A phenylalanine on one of the target's helices lay at the centre of the binding site, where aromatic side chains from the binder's loops converged on it. The target was the protein with UniProt accession Q9C0Y8, and the binder was a nanobody. All structures and binding outcomes described here were computed, and none was measured in an experiment.

Target sequence: MSASHPGILHEYTERLVAFELVGKSNVTLTSNVTRSLLLFVGGLGDGLLTVPYVQELVNPLDEIGWSIVQVQTQSSYIGWGTGSLKRDDEDLHKAVDYFLHIGGADFSTRKIVLMGHSTGSQNVLYYLTQSILPNYLIAGIAQAPVSDREAAYQFNGKEKTKELVDWVKAEYLDKGLGNDVLPRSKVENFFGEVPTSANRCIDLTDVRGNDDFFSSDLSADDFAKTFGNLKEISGSTAHSQLILLMSERDEFVSPSTDKAQLLNRFRESIRPTTSNSSLSGIIPGATHNVGPKSSPEALKWLINQLITALRSFIDQ

Starting nanobody: EVQLVESGGGLVQPGGSLRLSCAASGFTFDDYYMAWYRQAPGKGRELVAFISNQGETYYADSVKGRFTISRDNAKNTLYLQMNSLRPEDTAVYYCARGVFKLQRGSEYDYWGQGTLVTVSS

Residues were numbered sequentially along each chain, not by an antibody scheme. In the starting model, the central phenylalanine, Phe155, met the binder's Tyr33 (CDR1), Phe50 (CDR2) and Phe100 (CDR3), while CDR3 reached on toward the target's Phe191, Leu44 and Trp80. Each mutant was made from the running best and compared with it.

Mutating the binder's Gln103 to Met, in CDR3, was predicted to weaken binding. The glutamine had rested against the target's Leu44 and Trp80 and hydrogen-bonded to the backbone of Phe191. The mutant could not be placed reliably, but methionine lacks the amide, which suggested that this position needed polar bonding as well as packing.

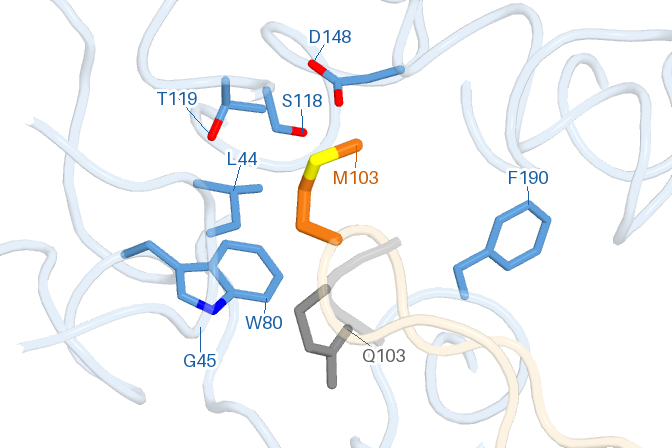
Gln103 to Met near the target's Leu44, Gly45 and Trp80, with the old side chain in gray, the new one in orange and target residues in blue. Dashes in these pictures mark polar contacts in a single prediction; only those that persist from model to model count as bonds in the text.

Asp31 to Gln, in CDR1, was disfavored by the calculation. The aspartate had formed a salt bridge with the target's Lys160, which a neutral amide cannot reproduce. The charge may have mattered in this background, although the mutant gave no dependable structure to confirm it.

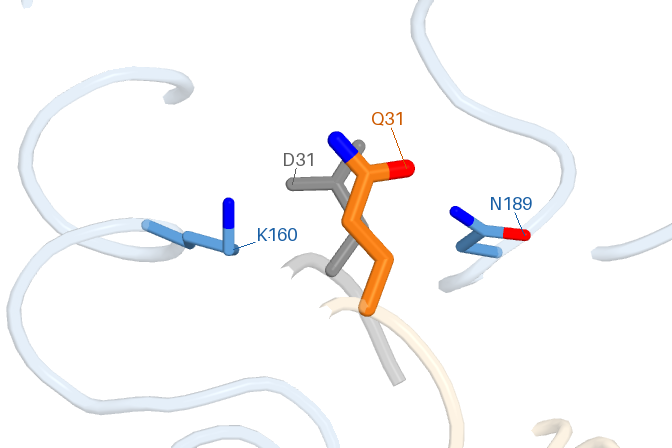
Asp31 to Gln, with the target's Lys160 and Asn189.

Lys101 to Ser, in CDR3, was expected to enhance affinity, and this mutant became the running best. The lysine had touched the target's Gly192, whereas the serine lay against Phe191. Its neighbours Phe100, Leu102 and Gln103 gained contacts with the target's Ala152, Leu204 and Gly45, respectively, although Phe100 left Phe252 and Gln103 lost its bond to Phe191. A short side chain plausibly let the loop settle more closely into the site.

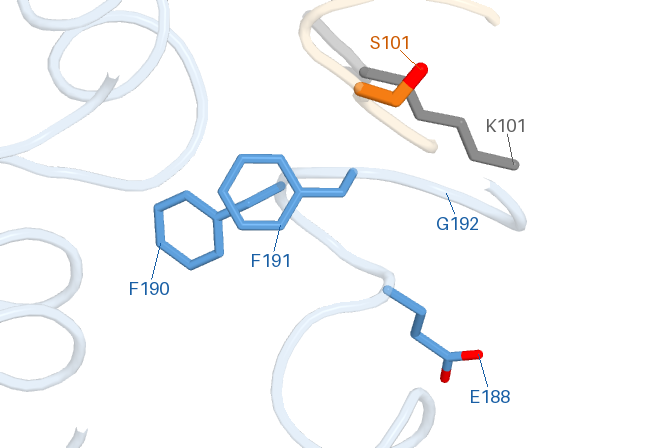
Lys101 to Ser, beside the target's Phe190, Phe191 and Gly192.

With Leu102 to Trp, also in CDR3, predicted binding was far weaker. The leucine had fitted among the target's Asp148, Phe191 and Leu204, with a backbone-to-backbone hydrogen bond to Phe190. No credible binding mode emerged for the mutant, probably because the indole was too large for that space.

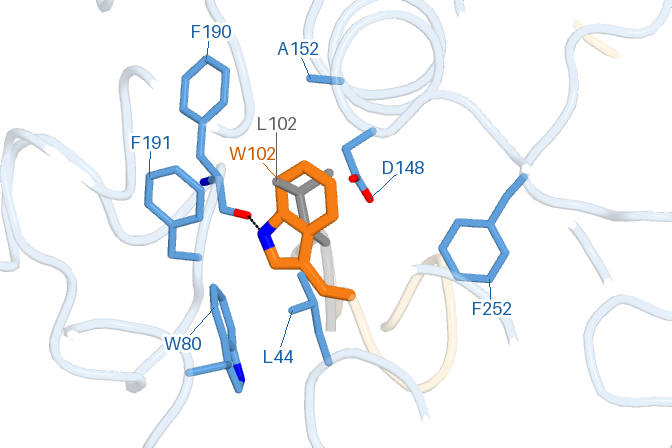
Leu102 to Trp, among the target's Trp80, Asp148, Phe190 and Phe191.

Asn53 to Tyr in CDR2, combined with Ser101 to Leu, was predicted to be harmful. The tyrosine kept the asparagine's packing and hydrogen bonding at the target's Asn156 and extended both to Gly157 and Lys160, while the leucine touched Gly192 as well as Phe191. Despite further gains elsewhere, the binder's Tyr58, Phe100 and Leu102 lost contact with the target's Pro255, Ala152 and Leu204. This nonpolar packing may have been worth more than the new contacts, but neither mutation could be blamed alone.

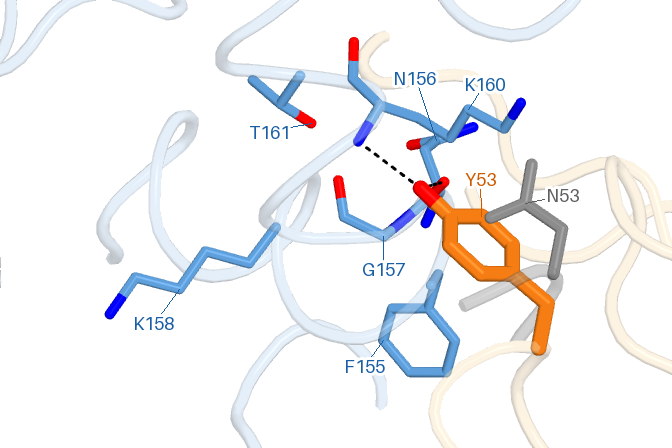
Asn53 to Tyr, with the target's Asn156, Gly157 and Lys160.

The CDR2 pair Asn53 to Gly and Glu56 to Tyr was expected to reduce affinity. Glycine gave up the asparagine's hold on the target's Asn156 and found no lasting replacement. Where the glutamate had only grazed the target, the tyrosine lay against Gln154 and Pro255 and hydrogen-bonded to Ser254. The loss at position 53 may have outweighed these gains, though the effects were not separated.

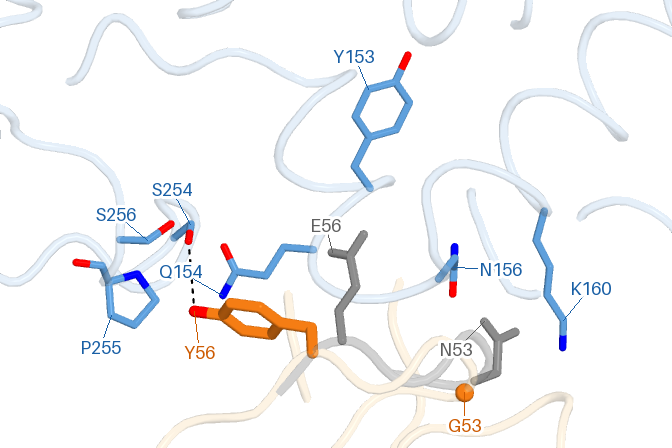
Glu56 to Tyr and Asn53 to Gly, with the target's Gln154, Asn156, Ser254 and Pro255.

Phe50 to Tyr with Asn53 to Ser, both in CDR2, was predicted to be slightly helpful, and both mutations were carried forward. The tyrosine preserved the ring's packing against the target's Gln154 and Phe155 and added a hydrogen bond to Gln154. The serine no longer packed against Asn156 but still bonded to its backbone. The added hydroxyl at position 50 was a plausible source of the small gain, but the credit belonged to the pair.

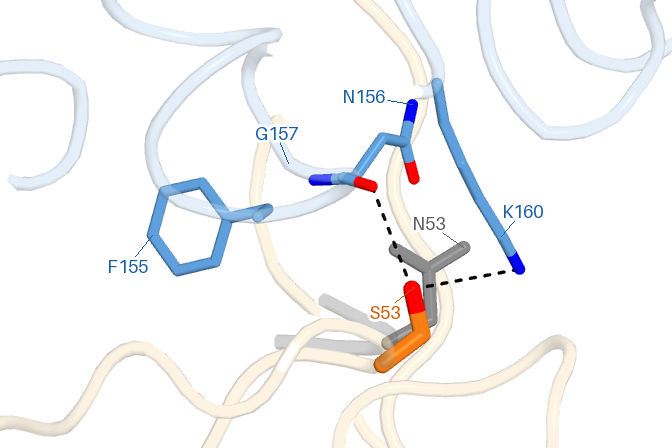
Asn53 to Ser, near the target's Phe155, Asn156 and Lys160.

Gln54 to Ser, in CDR2, was predicted to be harmless but offered no advantage, so the running best stood. The glutamine had leaned on the target's Gly157 and Lys160, whereas the serine merely brushed that stretch. New contacts from the binder's Ser53 to Lys160, and from Glu56 to Gly157 and Lys158, may have compensated.

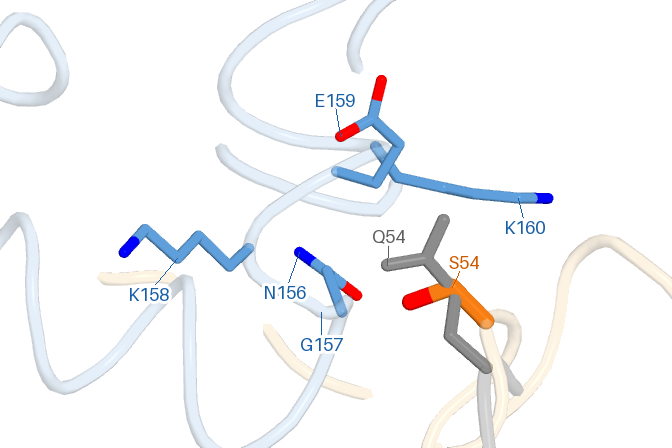
Gln54 to Ser, alongside target residues Asn156 to Lys160.

Arg104 to Trp, in CDR3, left predicted binding essentially unchanged and was not retained. A salt bridge with the target's Glu193 gave way to packing against Gly192 and Glu193, and the binder's Ser101 lost contact with Phe191. The charged and aromatic arrangements appeared to be of similar value.

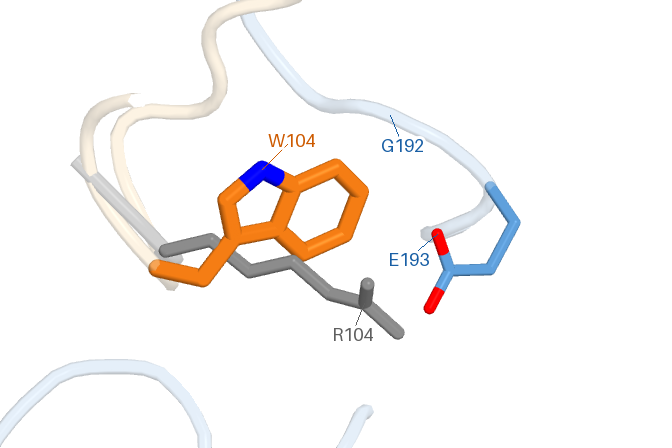
Arg104 to Trp, with the target's Gly192 and Glu193.

Gln54 to Leu was disfavored by the calculation. The leucine only skimmed the target and did not replace the glutamine's packing against Gly157 and Lys160. In CDR3, Phe100 and Ser106 also parted from the target's Ala152 and Phe155, although CDR1 gained contacts. A branched hydrophobic side chain seemed poorly suited to this largely polar stretch.

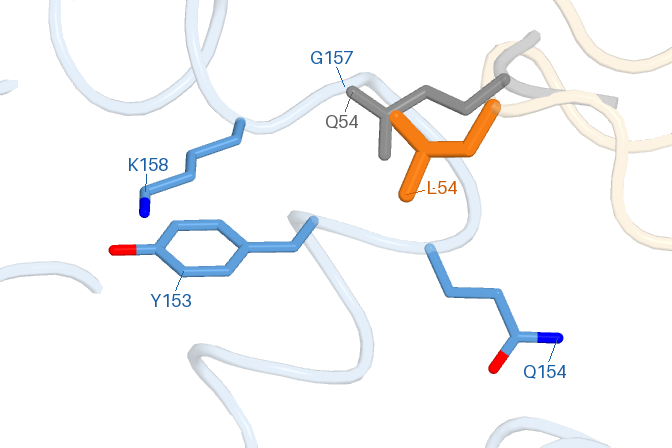
Gln54 to Leu, with the old binder laid onto the new pose near the target's Gln154, Gly157 and Lys158.

Gln54 to Gly was predicted to strengthen binding and joined the running best. Side-chain packing was replaced by a main-chain hydrogen bond to the backbone of the target's Asn156, while the binder's Ser53 and Glu56 gained bonds to the backbones of Phe155 and Lys158. Glycine's small size and conformational freedom probably let the two chains approach more closely. The binder's Asp31 lost its salt bridge to Lys160, so that interaction appeared dispensable in this setting.

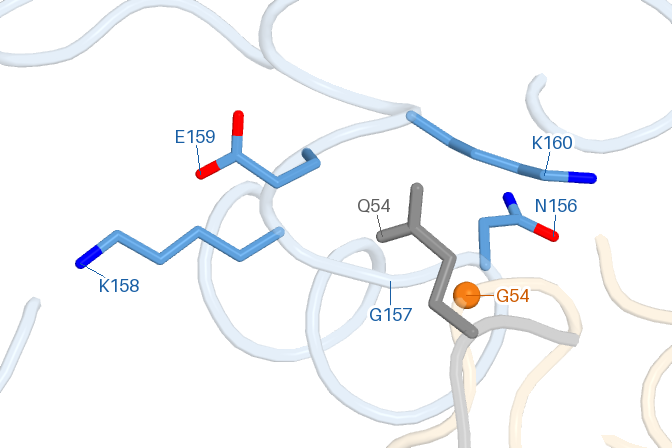
Gln54 to Gly, alongside target residues Asn156 to Lys160.

For Tyr33 to Arg in CDR1 together with Ser106 to Leu in CDR3, predicted binding was weaker. The leucine touched the target's Phe155, as the serine had, but the arginine scarcely reached the ring on which Tyr33 had rested. The binder's Tyr50 also lost its contact with Phe155 and its bond to Gln154, while the Asp31 salt bridge returned. Disruption of the aromatic cluster was a likely cause, although neither mutation was examined alone.

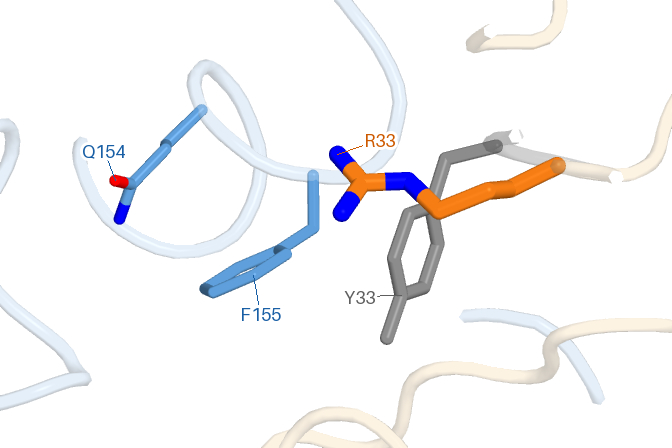
Tyr33 to Arg, with the target's Gln154 and Phe155.

Leu102 to Thr was expected to reduce affinity sharply. The leucine had been enclosed by the target's Asp148, Phe191 and Leu204, and without it the complex could not be modelled with confidence. Taken with the tryptophan mutant, this smaller, polar replacement suggested that the pocket required both leucine's size and its hydrophobicity.

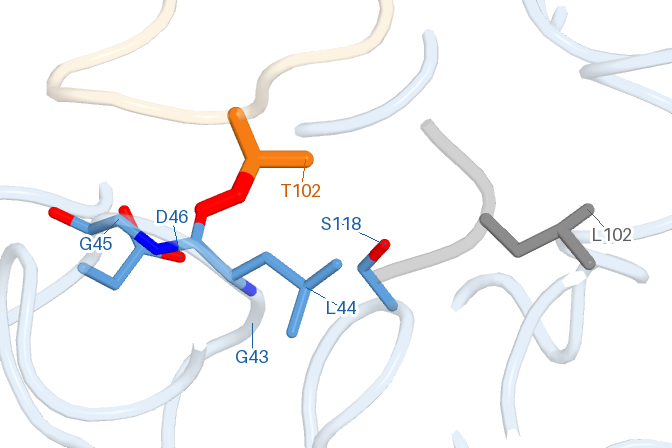
Leu102 to Thr, with the old binder laid onto the new pose near the target's Leu44, Gly45 and Ser118.

Ser101 to Met was predicted to be harmful. Like the original lysine, methionine touched the target's Gly192 rather than Phe191, and the starting contacts of the binder's Phe100 with Phe252 and Gln103 with Phe191 returned. Meanwhile, the binder's Asp31, Ser53 and Gly54 lost backbone hydrogen bonds. A long side chain here seemed to push CDR3 back toward its earlier arrangement.

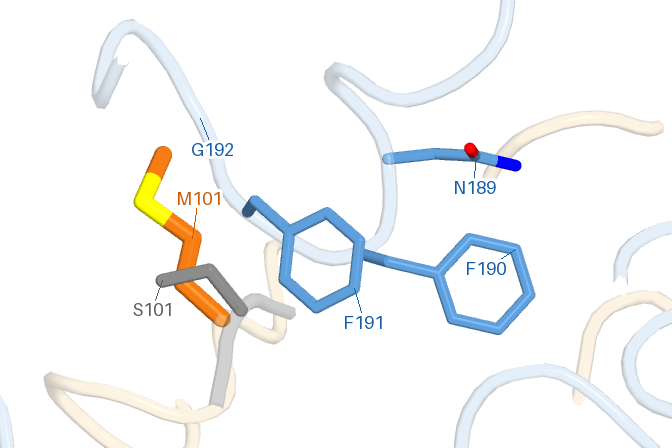
Ser101 to Met, beside target residues Asn189 to Gly192.

The best design overall therefore carried Phe50 to Tyr, Asn53 to Ser, Gln54 to Gly and Lys101 to Ser. Its predicted binding was far stronger than that of the starting nanobody, and its interface was modelled with moderate confidence.

Final nanobody: EVQLVESGGGLVQPGGSLRLSCAASGFTFDDYYMAWYRQAPGKGRELVAYISSGGETYYADSVKGRFTISRDNAKNTLYLQMNSLRPEDTAVYYCARGVFSLQRGSEYDYWGQGTLVTVSS

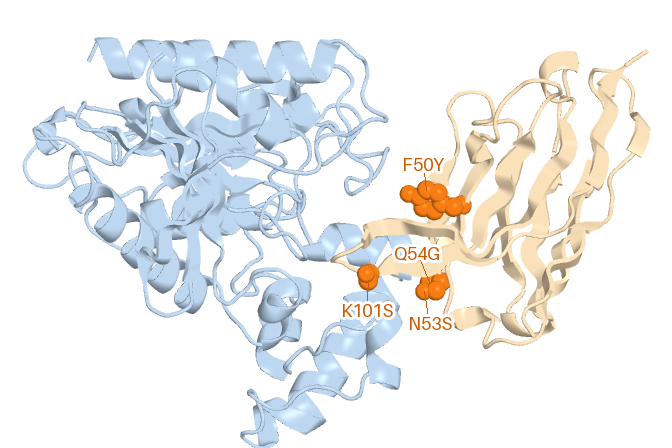
The final complex, with the target in pale blue, the binder in pale orange and the side chains that differ from the start as orange spheres.

Overall, the predictions favored a binder anchored by CDR3, with leucine at position 102 against the target's Phe191 and Leu204, a hydrogen-bonding glutamine at 103 near Gly45 and Trp80, and a small serine at 101. Around the target's Phe155, the preferred design kept aromatic rings at positions 33, 50 and 100, with Tyr50 also bonding to Gln154. Along the target's backbone at Asn156, the calculations favored a small polar residue at 53 and glycine at 54. Aspartate was preferred to glutamine at 31, while 104 accepted either arginine or tryptophan. The predictions argued against long side chains at 101, leucine at 54, methionine at 103, changes that loosened the aromatic cluster and, most strongly, a much bulkier or a smaller polar residue at 102.